Nanobody variants against a Tubby C 2 family protein

A tyrosine, offering both an aromatic ring and a hydrogen-bonding hydroxyl, stood out among the strands and loops of this site on a Tubby C 2 family protein.

Target sequence: MSEFFIQEQQLSNVTRTLVKDEDGKSLFLLVGRWGTRGDALSLYTMSGELVASIRQTSFAFGSRFELYKGFEKVGVLRKILNLNADFYYIQHMHWTVLGDIKNHRYSIYQVNHKVMAMSKATLFSGDYFSLDVTNDEDAPLCICVAAVLDYWLYNKKKKQDHKPIIGWGTC

Starting nanobody: EVQLVESGGGLVQPGGSLTLSCAASGFTLIILLMAWYRQAPGKKRELVAFIAIVGSTSYMDSVKGRFTISRDNAKNSVYLQMNSLRAEDTAVYYCAAFEAGADDFSWGQGTLVTVSS

Predicted complex (target, then binder):
Amino acid sequence: MSEFFIQEQQLSNVTRTLVKDEDGKSLFLLVGRWGTRGDALSLYTMSGELVASIRQTSFAFGSRFELYKGFEKVGVLRKILNLNADFYYIQHMHWTVLGDIKNHRYSIYQVNHKVMAMSKATLFSGDYFSLDVTNDEDAPLCICVAAVLDYWLYNKKKKQDHKPIIGWGTC
Amino acid sequence: EVQLVESGGGLVQPGGSLTLSCAASGFTLIILLMAWYRQAPGKKRELVAFIAIVGSTSYMDSVKGRFTISRDNAKNSVYLQMNSLRAEDTAVYYCAAFEAGADDFSWGQGTLVTVSS
Repeated sequence: MSEFFIQEQQLSNVTRTLVKDEDGKSLFLLVGRWGTRGDALSLYTMSGELVASIRQTSFAFGSRFELYKGFEKVGVLRKILNLNADFYYIQHMHWTVLGDIKNHRYSIYQVNHKVMAMSKATLFSGDYFSLDVTNDEDAPLCICVAAVLDYWLYNKKKKQDHKPIIGWGTC
Repeated sequence: EVQLVESGGGLVQPGGSLTLSCAASGFTLIILLMAWYRQAPGKKRELVAFIAIVGSTSYMDSVKGRFTISRDNAKNSVYLQMNSLRAEDTAVYYCAAFEAGADDFSWGQGTLVTVSS
């Protein structure tokens, strides 16, 4: 069981985010363009090995994502319905996201076994998301899922707080 | 295909109590989530409460503290204990279940709860 830390910075259409251990050592780099069909976030080791990715496969953000371990597709993340507390499910892996996703206090379960717990942490260098992962080999996919859920929350907040840019391309 | 059979609806006085039950059958894998929805005449169906297989629960604000959802995983059944019932709780209550691998919820036929003096 290990903890992984990601800064609370909002994701953009272009992102580079370090994933750190509890001592501040960089373990992974999360890279990619995000926000439209075909976009992906990719997770690399610090030596450049691709360990996981998540790819948007629908026109509507938040509806369907494919998860990869290396180059192997291992699951499909879907927002199932507009329940009051959004319910997310990862097909083939049978992972569910449960809890207070809006406030970053949630867990991922494989059926009835905890895979990961998300919470907020404050460190000297700022505010972080803390991912407490039960089995370290699941960490890359947990990180990709967390990034998607965080970006989804940002888009909801952005839609309420900012004027939309309609018809404009982004880089 | 998932089949849901609700029971326990009826007529009750304000301040009274009822227990709704729903049993799931016909599923291939496992039921990850069970829920109760309700629909009053002329209104949209709304989520009342849900319970995940791990026991995690959520409630709509107006029933919090009065209603309790529970499930029996061995029987694949969900229950709704409704206490301190009010006239605005009058509705048809629907059981819903989400099976692993499914595209959408499965729904029961509904059971009527009437809160009236």

That tyrosine, Tyr89, met the binder's Leu32 in CDR1 and its Phe98 and Gly101 in CDR3. Numbering ran sequentially along each chain, not by an antibody scheme. All structures were modelled and all binding effects predicted from them, with nothing measured.

1. With F105V, the binder was expected to bind more tightly. This CDR3 residue lay against the target's Leu83 before and after, while binder Ala100 gained contact with target His94. The smaller side chain may have let the loop settle differently. The swap was kept.

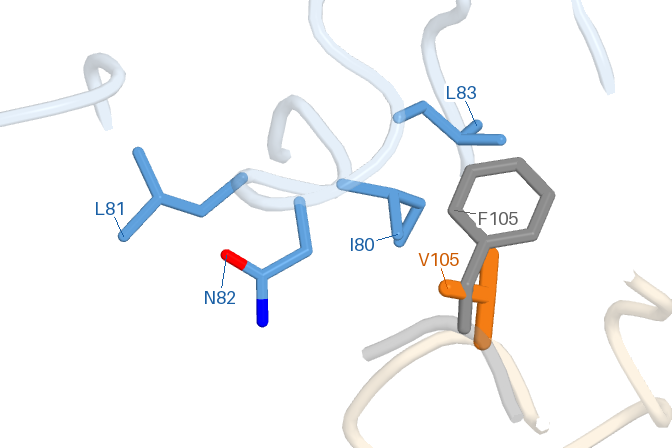
F105V beside target Ile80, Leu81 and Leu83, with the old side chain gray, the new one orange and target residues blue. Each close-up shows one of several predicted models, with close polar atoms joined by dashes; the text goes by what most predictions agree on, which may be fewer bonds.

2. Bottom line on I53Y: predicted binding was essentially unaffected. In CDR2, tyrosine kept isoleucine's contact with target Val111 and also reached Asn112. Binder Leu33 picked up target Leu83, but binder Ala100 left His94, so gains and losses perhaps cancelled. Ile53 stayed.

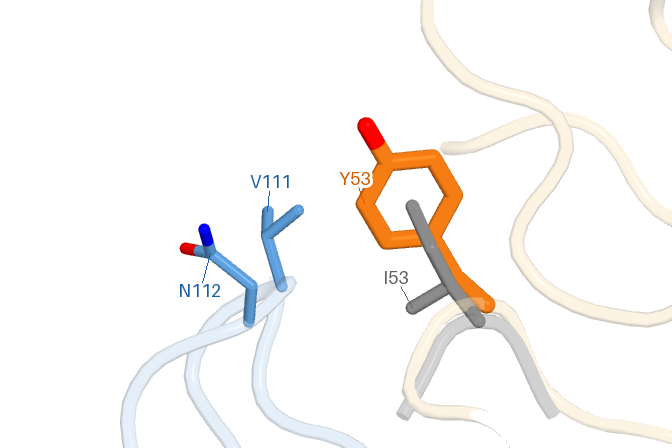
I53Y beside target Val111 and Asn112.

3. Once V54Y, S56G and D104S were made, the predicted grip was far looser than that of the best design so far. In CDR2, Val54 had rested on target Tyr109 and Asn112, whereas binder Ser56 and Asp104 had only grazed the surface. No reliable pose emerged to explain the loss, and all three swaps were dropped.

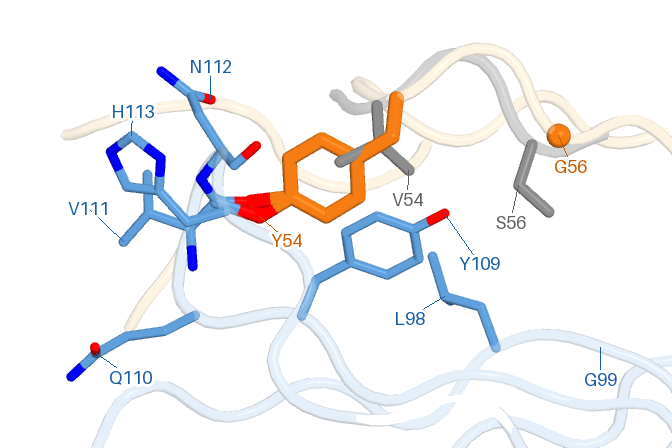
V54Y and S56G near target Leu98, Tyr109 and Asn112.

4. With L32I, L33I and G101R, weaker binding was expected. In CDR1, residue 32 traded target Tyr89 for Thr96 while keeping Val111, and residue 33 stayed on Phe87. Binder Arg101 retained the backbone hydrogen bond to Tyr89 and reached His94, but binder Ile53 and Ala100 lost their packing. No single swap could be blamed, and none was kept.

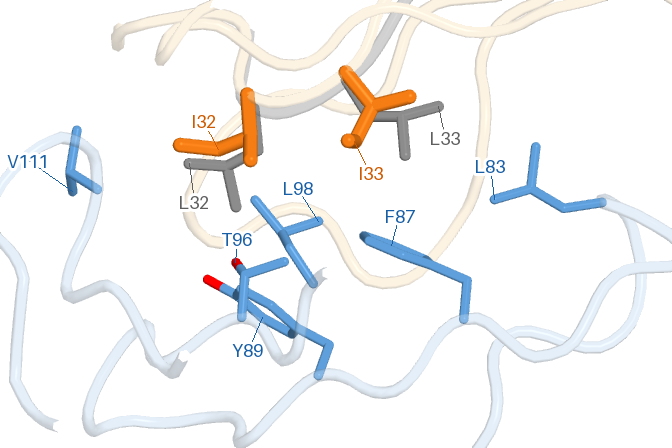
L32I and L33I near target Phe87, Tyr89, Thr96 and Val111.

5. The bottom line on L32P was much poorer predicted binding. Leucine had lain against target Tyr89 and Val111, and the proline variant could not be placed with confidence. Proline's short reach and constrained backbone probably suited this spot badly. Leu32 stayed.

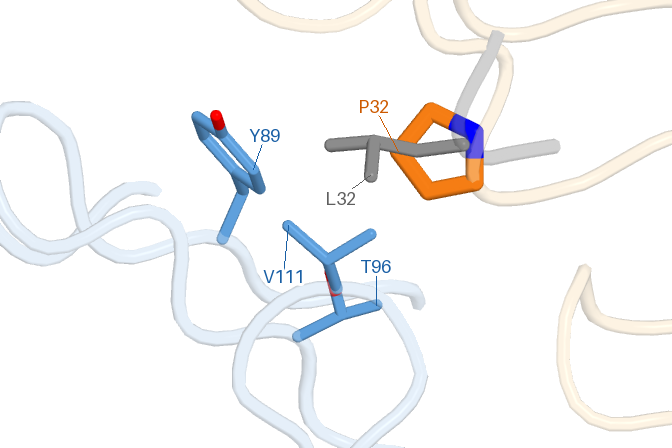
L32P beside target Tyr89, Thr96 and Val111.

6. Once A100D was made, the binder was predicted to grip more tightly than the best design so far. Alanine in CDR3 had simply leaned on target His94. Aspartate kept that contact and hydrogen-bonded to both His94 and Tyr89, which likely explained the gain. Binder Phe50 also met target Ala85. The swap was carried forward.

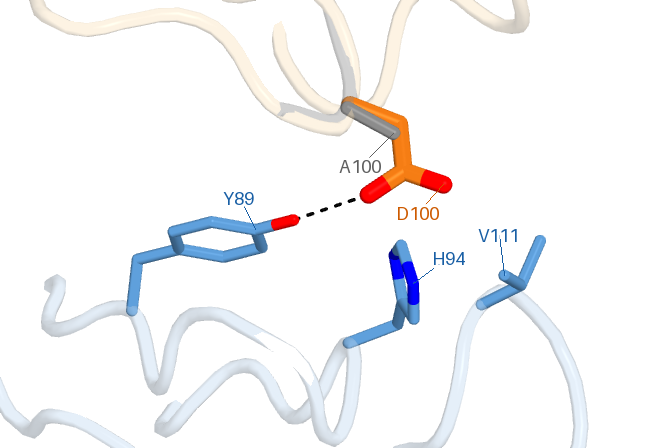
A100D beside target Tyr89 and His94.

7. With D100S, the binder was expected to bind less tightly. Serine still hydrogen-bonded to target His94 but lost the packing against it and the bond to Tyr89. It seemed too short to bridge the pair, and Asp100 remained.

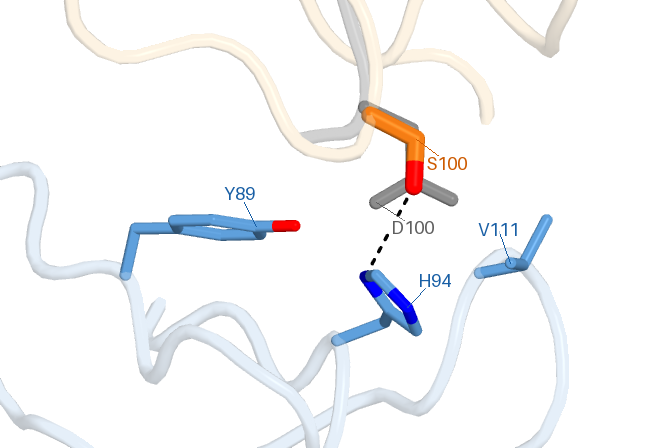
D100S beside target Tyr89 and His94.

8. Bottom line on I30P, S56T and V105F: improved predicted binding. Pro30 in CDR1 firmed up a faint contact with target Val111, and Thr56 in CDR2 reached target Leu98, where serine had made no lasting contact. Binder Val105 had by then only brushed target Ile80, whereas the restored phenylalanine covered Ile80 and Leu81. Added nonpolar contact plausibly helped, but the credit could not be divided, especially as valine had been favored in step 1. All three were kept.

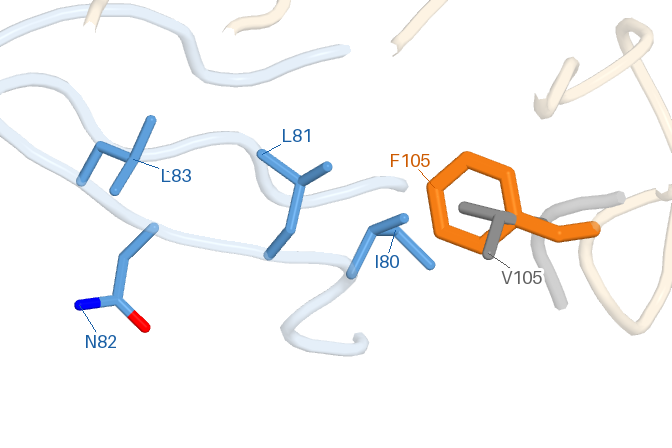
V105F beside target Ile80, Leu81 and Leu83.

9. After L32G, L33I and F50Y, the modelled grip was far looser. The binder's two leucines had covered target Tyr89, Val111, Leu81 and Phe87, and Phe50 in CDR2 had sat against Leu81, Leu83 and Ala85. Disturbing so much hydrophobic packing was a likely cause, though no trustworthy pose was available to show it. The set was discarded.

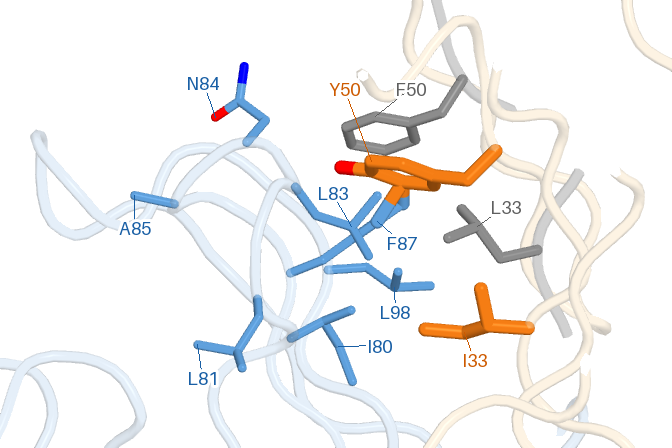
F50Y and L33I near target Leu81, Leu83, Ala85 and Phe87.

10. With L33G, A52T and S58A, binding was expected to weaken. Glycine gave up leucine's hold on target Leu81 and Phe87. In CDR2, Thr52 stayed on target Leu98, but Ala58 lacked the hydroxyl that had bonded to the backbone of Asn84 and Ala85. Binder Phe50 also traded Leu83 and Ala85 for Phe87. Any of these losses could have mattered, and the swaps were dropped.

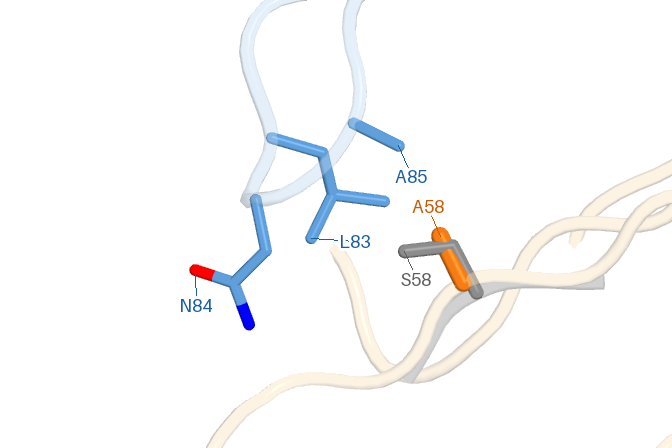
S58A beside target Leu83, Asn84 and Ala85.

11. For F98V, the bottom line was far poorer computed binding. The CDR3 ring had spanned target Ile80 and Tyr89, a distance valine probably could not cover, although the variant's pose was too uncertain to confirm this. Phe98 stayed.

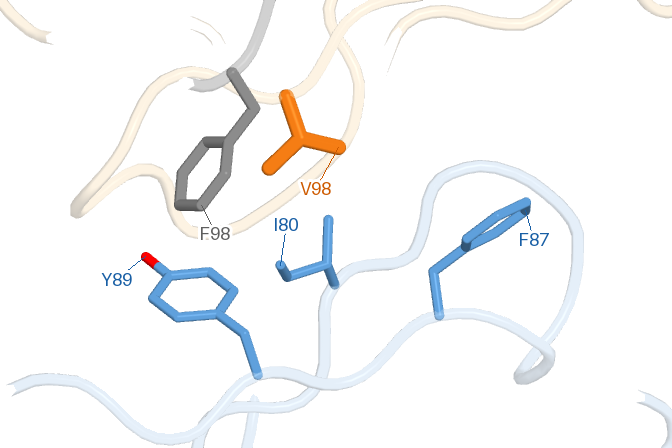
F98V beside target Ile80, Phe87 and Tyr89.

12. Once A52T, S58V and G101D were made, the predicted hold was much looser than that of the best design so far. The binder shifted, taking its residue 52 from target Leu98 to Tyr89. Val58 lost serine's bonds to the target backbone and merely skimmed Leu98, while binder Asp101 lost glycine's bond to Tyr89 and hardly reached Arg78. Losing both polar anchors may have unseated the binder. None was retained.

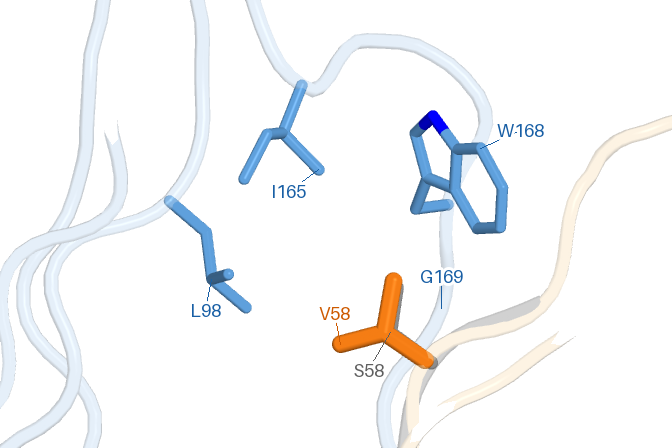
S58V, with the old binder overlaid on the new pose, near target Leu98, Ile165 and Trp168.

13. With V54A, D100N and D104W, the binder was expected to bind far less tightly. Its Ala54 kept target Tyr109 but lost Asn112, and its Asn100 bonded to Tyr89 but only rested against His94. In CDR3, Trp104 grazed target Arg78, where aspartate had had no stable partner. Binder Phe50 also left Leu83 and Ala85. The losses may have compounded, and the set was dropped.

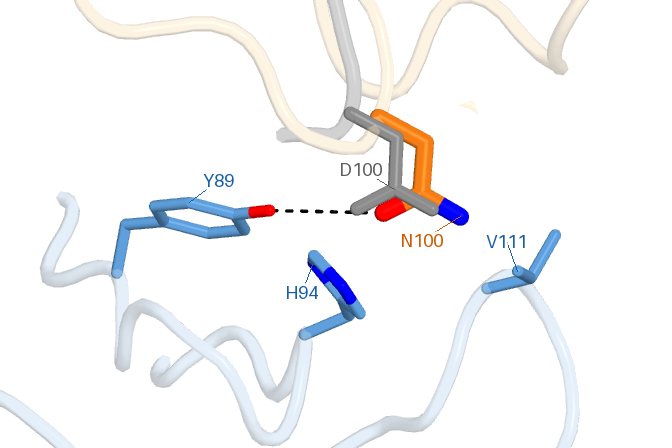
D100N beside target Tyr89 and His94.

14. Bottom line on L32W: much poorer predicted binding. No dependable pose replaced leucine's fit against target Tyr89 and Val111. Alongside the proline result, this suggested that shape mattered here as well as hydrophobicity. Leucine was retained.

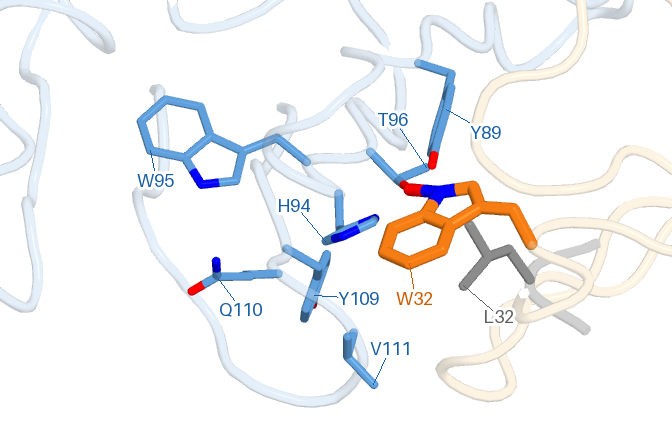
L32W near target Tyr89, Thr96 and Val111.

15. Once V54H was made, the expected grip was looser than that of the best design so far. Histidine kept target Tyr109 but lost Asn112, and binder Ala52 came off target Leu98. The larger, more polar ring may have nudged CDR2 away. Val54 stayed.

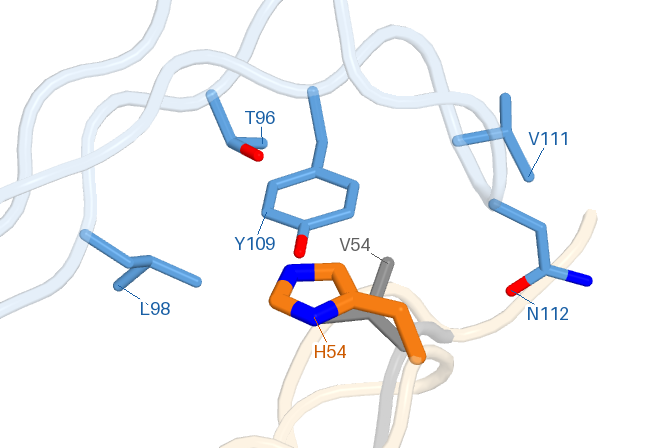
V54H near target Leu98, Tyr109 and Asn112.

The best design overall came from step 8: EVQLVESGGGLVQPGGSLTLSCAASGFTLPILLMAWYRQAPGKKRELVAFIAIVGTTSYMDSVKGRFTISRDNAKNSVYLQMNSLRAEDTAVYYCAAFEDGADDFSWGQGTLVTVSS

It differed from the start by I30P, S56T and A100D, had a confidently modelled interface, and was predicted to bind far better.

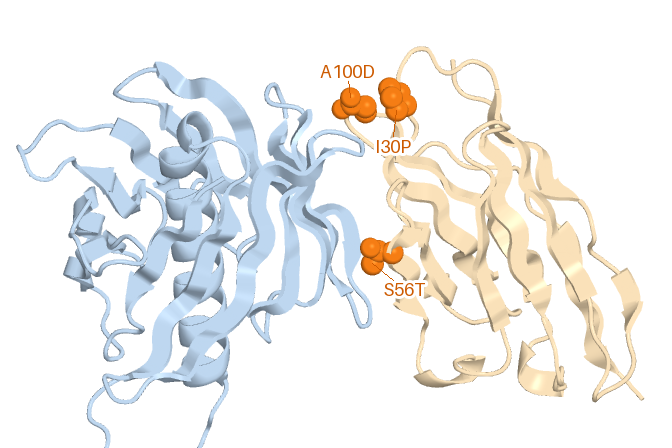
The final complex, with the target pale blue, the binder pale orange and the I30P, S56T and A100D side chains as orange spheres.

The predictions favored a binder with closely fitted hydrophobic side chains: Leu32 and Phe98 against the target's Tyr89, and a compact Val54 against its Tyr109 and Asn112. They also favored aspartate at binder position 100, bridging target Tyr89 and His94. Support for the binder's packing residues Pro30, Leu33, Phe50 and Thr56, and for its hydrogen-bonding Ser58 and Gly101, came only from grouped swaps. Position 53 tolerated tyrosine, and position 105 accepted valine or phenylalanine. The predictions argued against replacing Leu32, shrinking Phe98, putting a bulky ring at 54, or giving up either of Asp100's hydrogen-bond partners.